A phenylalanine on the first helix of the target, a bacterial four-helix bundle protein, lies amid a long strip of mostly nonpolar side chains. The starting minibinder lays two helices along this strip. Nothing here comes from an experiment: the structures and all effects on binding are a model's predictions.

Target sequence: MKEQLKKSTKLFAHDCVKFTELLPSTYLGNHIKGQLIRCSTSVVANYRATCMTQSKASFVANISIVIEEVYESNFWLEFALDENLIQKEKAEYLLKESS

Starting binder: SEEEEEEIIEEIEEMFKEVVDRNIEQIRRMLSGGASPEPPFRPVEEFYEEMREAVKLLLASVVEEEEEEEEEEEEE

In silico complex, binder last:
Amino acid sequence: MKEQLKKSTKLFAHDCVKFTELLPSTYLGNHIKGQLIRCSTSVVANYRATCMTQSKASFVANISIVIEEVYESNFWLEFALDENLIQKEKAEYLLKESS
Amino acid sequence: SEEEEEEIIEEIEEMFKEVVDRNIEQIRRMLSGGASPEPPFRPVEEFYEEMREAVKLLLASVVEEEEEEEEEEEEE
Repeated sequence: MKEQLKKSTKLFAHDCVKFTELLPSTYLGNHIKGQLIRCSTSVVANYRATCMTQSKASFVANISIVIEEVYESNFWLEFALDENLIQKEKAEYLLKESS
Repeated sequence: SEEEEEEIIEEIEEMFKEVVDRNIEQIRRMLSGGASPEPPFRPVEEFYEEMREAVKLLLASVVEEEEEEEEEEEEE
């Protein structure tokens, strides 16, 4: 489970970074980009810290942070959708370059 | 008990993996220029509440064990 989660959380953060490339270079777009990158990369770092814990008390403290950071990442993703900030032409272009 | 605590830890990690995997799928659907964005970026609120409750149960068990140890040391 832990090795699978290390891989999945890293993949999640990479995908979040890619998502931010769909955001416009407006004040709100740049704000969401910064927050989403912060939250999603924090998930990766704190989950790896959770794997290093040697007590259940430390596990509780670290996993609580991770859960809330994923929840916040979800908020920023949803907020970008709610505000119609996604540039679909950009998404199509990015996928062609990555293939 | 320690067995109960390990079960709670396992449940937390299973729920967390499902949330992460679901989010990956939703992001990739958006990146591929898929159909209308539906609220799949938002895990069911009840699911997050389940994870938070599991963490609370684990914390309570850990705290209870520490209190019991303190009482035993005082009696000795």

Each candidate is made from, and compared with, the parent sequence, meaning the best design so far. Mutations are always in the binder, and the residues they touch are the target's.

Q: Binder Ile12 grazes target Phe59, Ile63 and Ile67, while Phe16, also on helix 1, rests against Leu5, Thr9, Tyr47, Val66 and Val70. What does p.Ile12Val + p.Phe16Tyr do?

A: The candidate is far inferior by the score, and the model cannot place it reliably. A hydroxyl may be costly in this largely nonpolar pocket, or valine may leave a gap; the two are not separated.

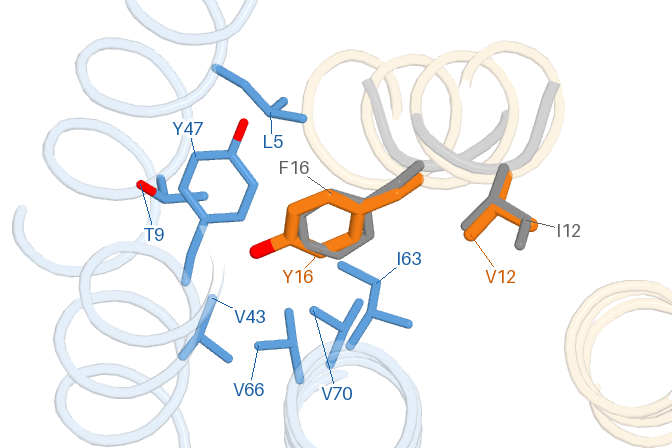
Ile12Val and Phe16Tyr near target Leu5, Tyr47, Ile63 and Val66, with old side chains gray, new ones orange and target residues blue. Only one of the repeated predictions is pictured each time, with dashes for its possible hydrogen bonds; the text goes by what most predictions agree on, which may be fewer bonds.

Q: On helix 2, binder Tyr48 lies against target Ile67 and Tyr71. How does p.Tyr48Arg fare?

A: It is inferior by the score. Arginine forms a salt bridge with Glu68 and keeps touching Tyr71, adding a backbone hydrogen bond, but leaves Ile67. The polar gains apparently fail to replace the ring's packing.

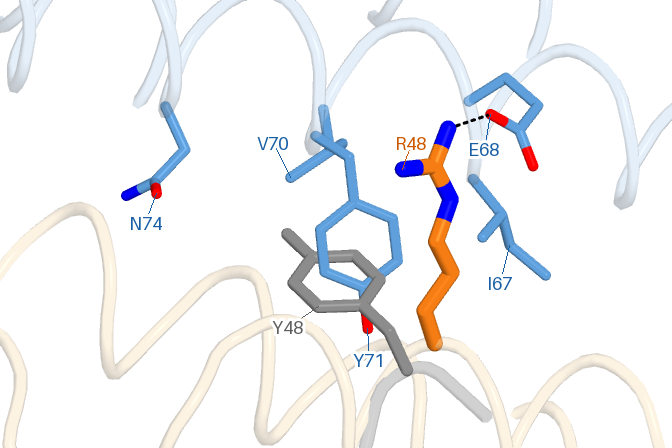
Tyr48Arg with target Ile67, Glu68 and Tyr71.

Q: Binder Ile12 sits at the edge of target Phe59, Ile63 and Ile67, and loop residue Phe41 touches Leu77 and Leu81. What about p.Ile12Tyr + p.Phe41Tyr?

A: By the score this is far inferior, with no dependable pose. Tyrosine may be too bulky for position 12, though this pair alone cannot show it.

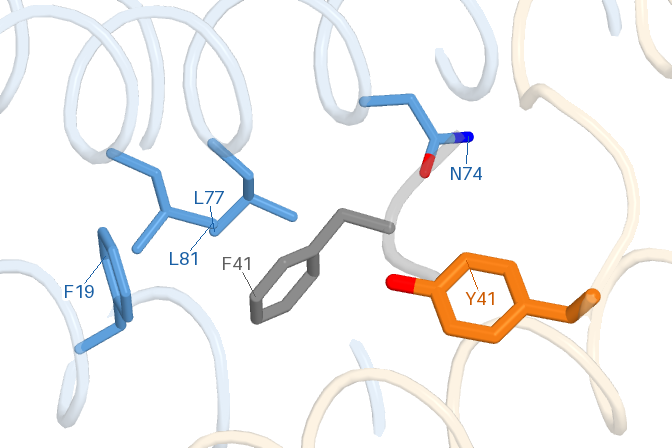
Phe41Tyr, laid onto the earlier design's pose, near target Leu77 and Leu81.

Q: Binder Arg42 in the loop and Arg52 on helix 2 make salt bridges with target Glu78 and Glu68, respectively. What follows from p.Arg42Leu + p.Arg52Trp?

A: The score is about unchanged. Leu42 makes no lasting contact, while Trp52 lies on Ser64, Ile67 and Glu68. Either the bridges contribute little or the new packing offsets their loss.

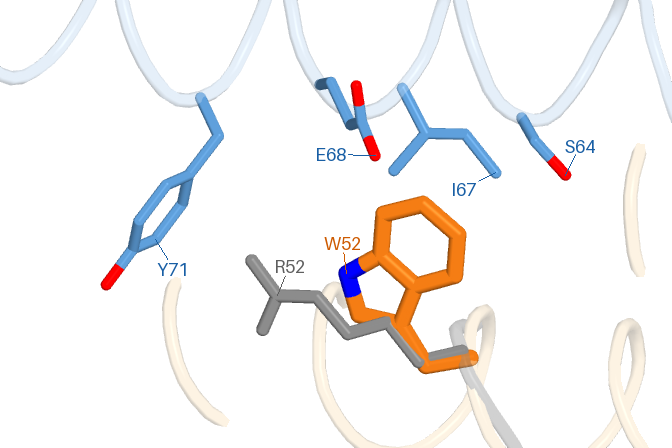
Arg52Trp with target Ser64, Ile67 and Glu68.

Q: Binder Glu13 on helix 1 touches target Met1 and Leu5, and Arg52 pairs with Glu68. How does p.Glu13Gln + p.Arg52Glu compare?

A: It is roughly level with the parent sequence. Gln13 keeps both contacts, adds Phe59 and hydrogen-bonds to Tyr47; Glu52 lets go of the target. Since even charge reversal is tolerated, the Glu68 bridge looks dispensable.

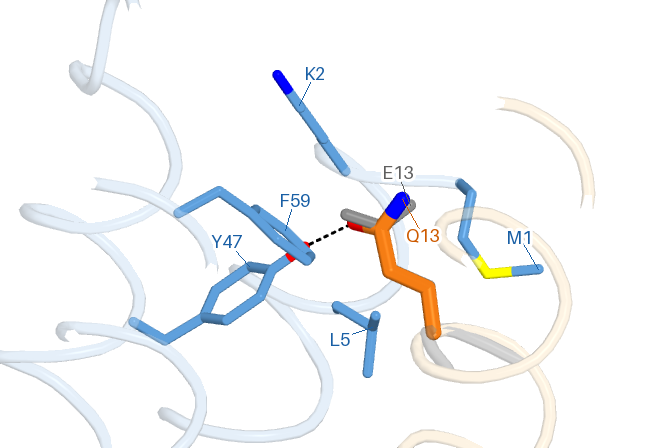
Glu13Gln with target Met1, Leu5, Tyr47 and Phe59.

Q: Late in helix 1, binder Leu31 meets target Lys18 and Leu22, whereas Ser61 on helix 2 has no stable contact. What does p.Leu31Met + p.Ser61Leu give?

A: A candidate superior by the score, which becomes the parent sequence. Met31 keeps both partners and reaches Phe19, perhaps because its unbranched chain is flexible. Leu61 stays off the target but could stabilize its own helix, so neither mutation earns sole credit.

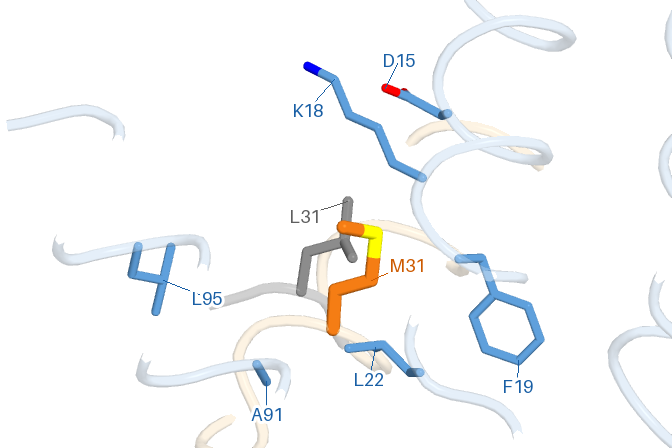
Leu31Met with target Lys18, Phe19 and Leu22.

Q: On helix 1, binder Asn23 touches target Phe12 and has hydrogen-bonded to Asn74; Ile27 contacts Phe12, Asp15 and Leu77. What happens with p.Asn23Val + p.Ile27Lys?

A: The result is far inferior by the score. Val23 touches Phe12 and Asn74 with no hydrogen bond. Lys27 bridges to Asp15 but abandons Phe12, and lies by Phe19 and Leu77. A charge among these nonpolar groups is a plausible cause, although valine may contribute.

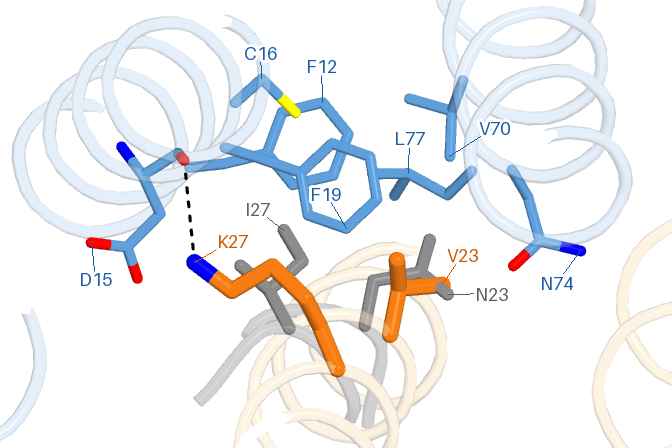
Asn23Val and Ile27Lys with target Phe12, Asp15, Asn74 and Leu77.

Q: Binder Val20, midway along helix 1, sits on target Ser8 and Thr9, and Arg52 pairs with Glu68. What is the effect of p.Val20Gln + p.Arg52Lys?

A: The score hardly moves. Gln20 retains only Thr9, and Lys52 just brushes Glu68. The small hydroxyl-bearing neighbours of position 20 may let it accept a polar group.

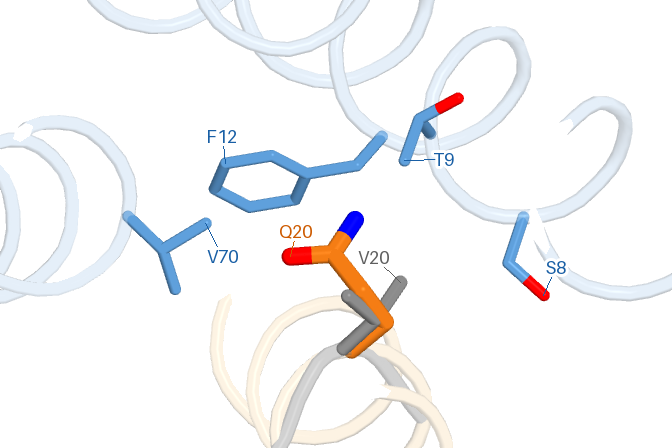
Val20Gln with target Ser8, Thr9 and Phe12.

Q: Binder Pro40, in the loop, has no regular partner on the target. What does p.Pro40Arg do?

A: Essentially nothing, by the score. Arginine finds no partner either, suggesting that this position lies outside the interface.

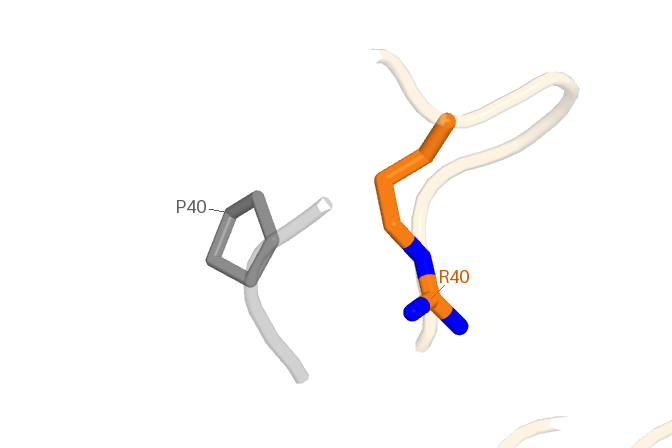
Pro40Arg, with the old binder laid onto the new pose and no target residue close enough to draw.

Q: Binder Val20 contacts target Ser8 and Thr9, and Phe41 now rests on Glu78. How does p.Val20Ile + p.Phe41Tyr fare?

A: It about ties with the parent sequence. Ile20 additionally reaches Phe12 and Val70, while Tyr41 loses steady contact. That Tyr41 is tolerated here points to Tyr12 as the likelier cause of the earlier pair's decline.

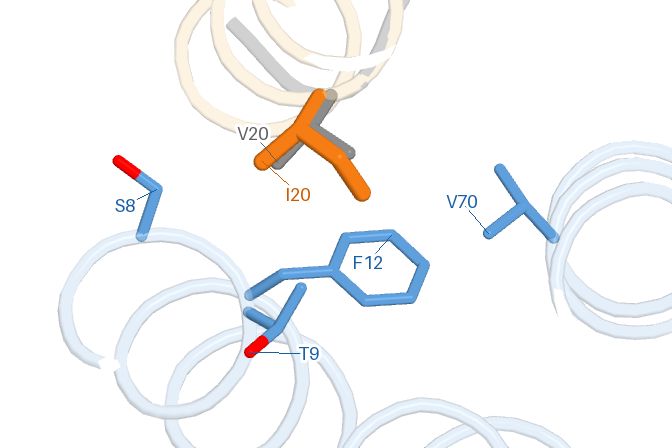
Val20Ile with target Ser8, Thr9, Phe12 and Val70.

Q: Binder Phe16 occupies the pocket formed by target Leu5, Thr9, Tyr47, Val66 and Val70. What comes of p.Phe16Leu?

A: Leucine is superior by the score and is carried forward. It touches only Leu5 and Val66, but binder Glu13 gains a hydrogen bond to Tyr47, Glu14 meets Met1, and Val20 meets Phe12. A smaller nonpolar side chain may let the whole helix settle more comfortably.

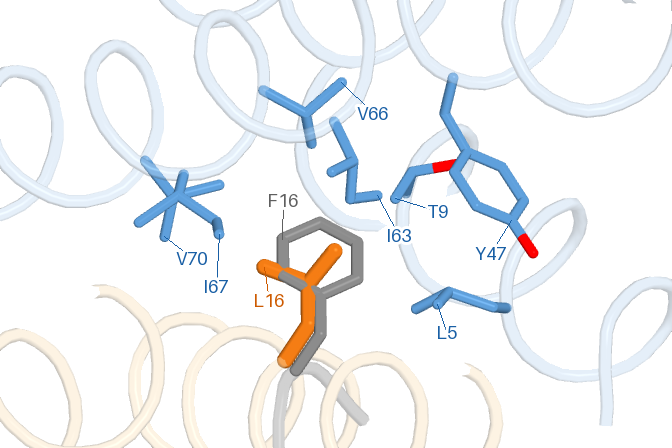
Phe16Leu with target Leu5, Tyr47, Val66 and Val70.

Q: Binder Ala54 on helix 2 makes no persistent target contact. What about p.Ala54Ile?

A: This one is inferior by the score. Ile54 reaches Ile67, but contacts shift elsewhere: binder Leu58 loses Phe59, Leu59 loses Val60, and Val20 loses Val70. The added bulk probably nudges the helices out of position.

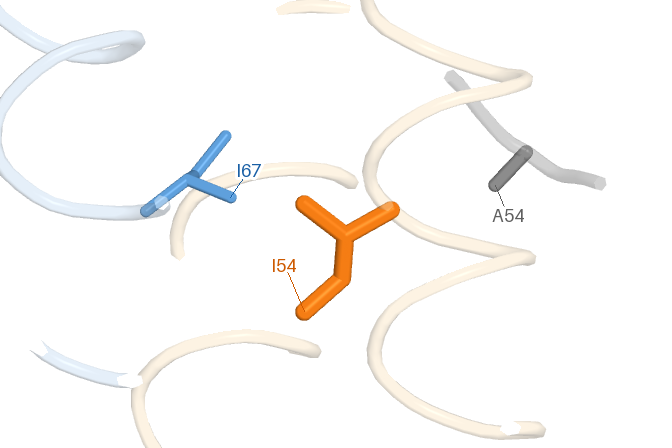
Ala54Ile near target Ile67, with the old binder laid onto the new pose.

Q: Binder Leu16 touches target Leu5 and Val66, and Asp21 on the same helix hydrogen-bonds to Ser8. What does p.Leu16Gln + p.Asp21Asn give?

A: A far inferior score and no trustworthy pose. As with the earlier tyrosine, a polar group in the position 16 pocket is a likely culprit, but neither was tried alone.

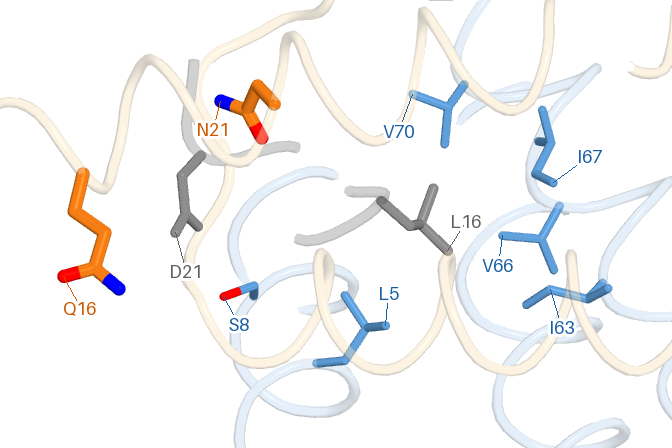
Leu16Gln and Asp21Asn, laid onto the earlier design's pose, near target Leu5, Ser8 and Val66.

Q: Binder Glu13 bridges to target Lys2, touches Leu5 and hydrogen-bonds to Tyr47. How does p.Glu13Leu compare?

A: The two are comparable by the score. Leucine lies against Met1, Lys2, Leu5 and Phe59, so nonpolar packing seems to substitute for the polar bonds.

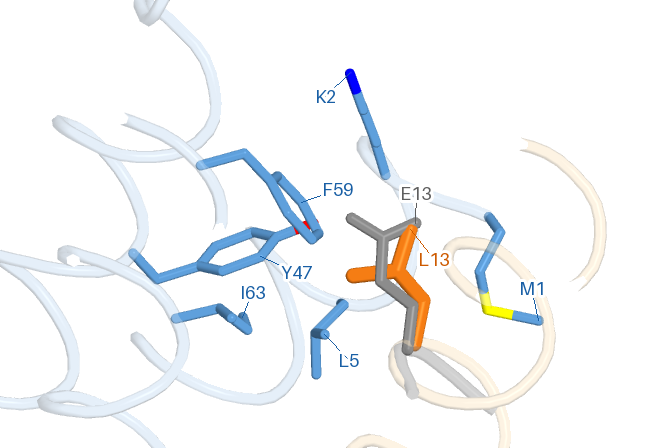
Glu13Leu with target Met1, Lys2, Leu5 and Phe59.

Q: In the current parent sequence, binder Asn23 touches only target Phe12. What follows from p.Asn23Glu?

A: No appreciable change in score. Glutamate keeps Phe12 and hydrogen-bonds to Asn74, a bond that may only repay the cost of shedding water.

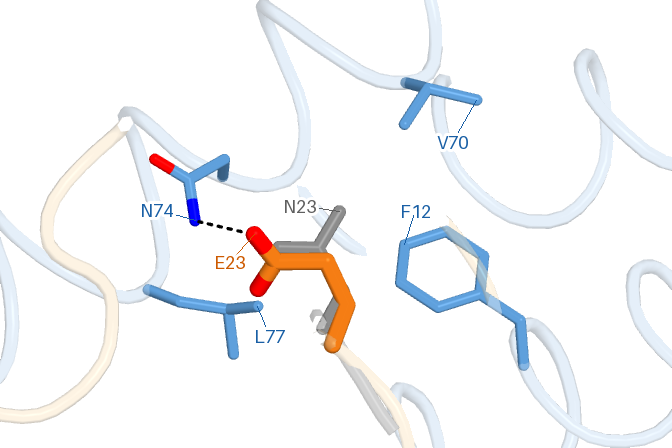
Asn23Glu with target Phe12 and Asn74.

Q: Binder Asn23 still lies beside target Phe12. What does p.Asn23Met do?

A: Methionine is on a par with asparagine by the score. It contacts Phe12, Ser73 and Asn74. This position's tolerance suggests that Lys27 drove the earlier loss, though valine, which is less suited to helices, remains untested alone.

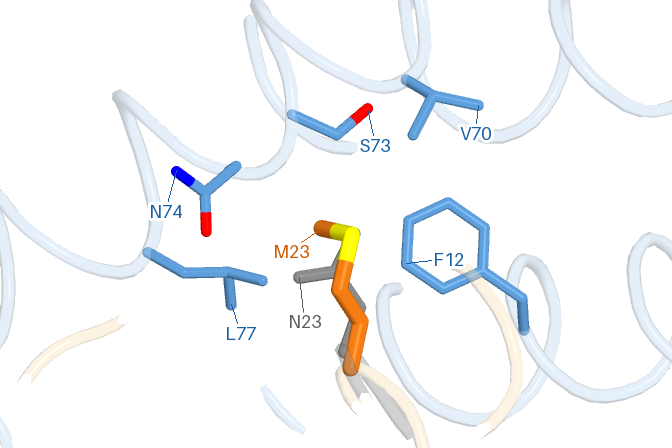
Asn23Met with target Phe12, Ser73 and Asn74.

Q: On helix 1, binder Ile9 rests on target Lys56 and Phe59, and Lys17 on Met1, Gln4 and Leu5. How does p.Ile9Trp + p.Lys17Asn fare?

A: The pair is inferior by the score. Trp9 keeps only Phe59 and Asn17 only Leu5, and binder Glu13 loses its bridge to Lys2. Tryptophan may fit poorly, or asparagine may be too short to cover the start of the target.

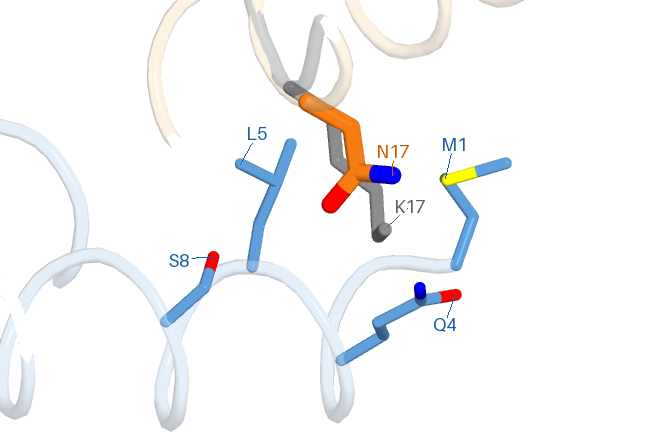
Lys17Asn with target Met1, Gln4 and Leu5.

Q: Binder Glu2 skims target Lys56, and Val55 on helix 2 lightly meets Val60, Ile63, Ser64 and Ile67. What about p.Glu2Gln + p.Val55Leu?

A: The score stays much the same. Gln2 hydrogen-bonds to Lys56, and Leu55 settles against Val60, Ile63 and Ser64. The contacts do not explain why this brings no gain.

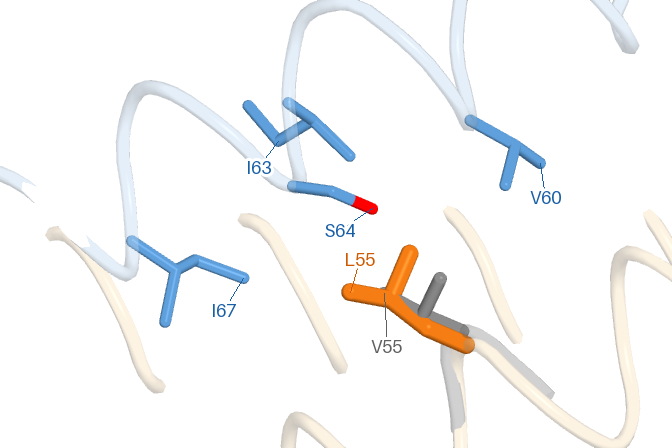
Val55Leu with target Val60, Ile63 and Ser64.

Q: Binder Glu14 on helix 1 touches target Met1, and Val20 now contacts Ser8, Thr9, Phe12 and Val70. What comes of p.Glu14Met + p.Val20Ile?

A: Neither design is clearly superior by the score. Met14 keeps Met1, Ile20 keeps all but Thr9, and binder Met31 slips off Phe19 and Leu22. Isoleucine seems to offer little that valine lacks.

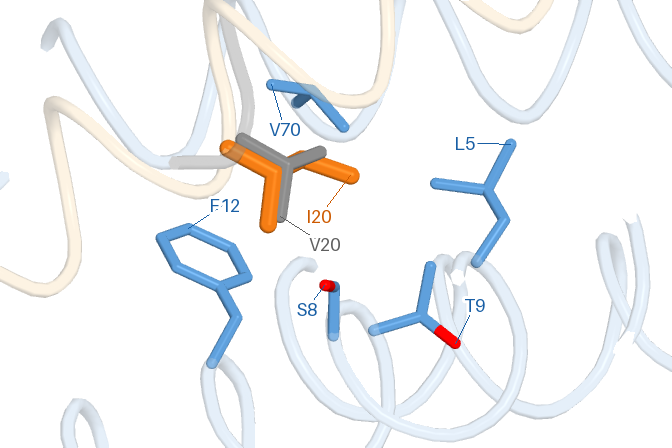
Val20Ile with target Ser8, Phe12 and Val70.

The best design overall carries p.Phe16Leu + p.Leu31Met + p.Ser61Leu. It is superior to the start by the score, and its interface is predicted with confidence.

Final binder: SEEEEEEIIEEIEEMLKEVVDRNIEQIRRMMSGGASPEPPFRPVEEFYEEMREAVKLLLALVVEEEEEEEEEEEEE

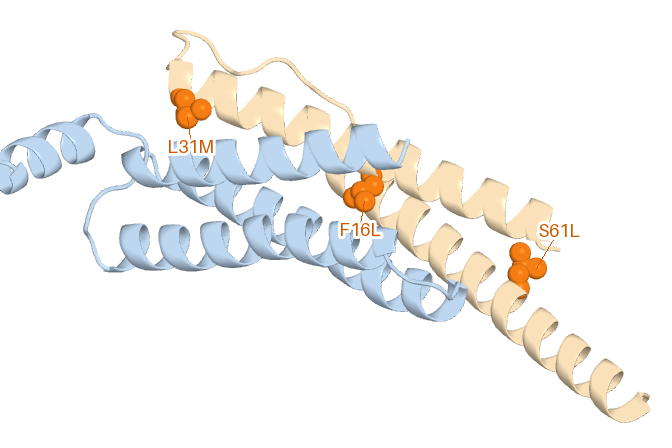
The whole final complex, target pale blue and binder pale orange, with side chains that differ from the start as orange spheres.

The predictions favor a mostly nonpolar face along binder helix 1: isoleucine at 9 against target Phe59, leucine rather than phenylalanine at 16 against Leu5 and Val66, valine or isoleucine at 20, and isoleucines at 24 and 27 around Phe12. Methionines at 30 and 31 cover Phe19, although Met31's benefit is not separated from that of Leu61. Binder Lys17 lies over the target's first residues, while Asp21 and Arg28 pair with Ser8 and Asp15. On helix 2, the predictions favor tyrosine over arginine at 48 beside target Tyr71, with Met51, Leu58 and Leu59 covering Ile67, Phe59 and Val60.

Binder positions 13, 23, 40 and 52 appear permissive. The model argues against isoleucine at 54 and, from paired mutations only, against polar groups at 16, a charge at 27 and resizing Ile12. Extra contacts or salt bridges alone do not reliably improve predicted binding; nonpolar side chains of the right size appear to matter more.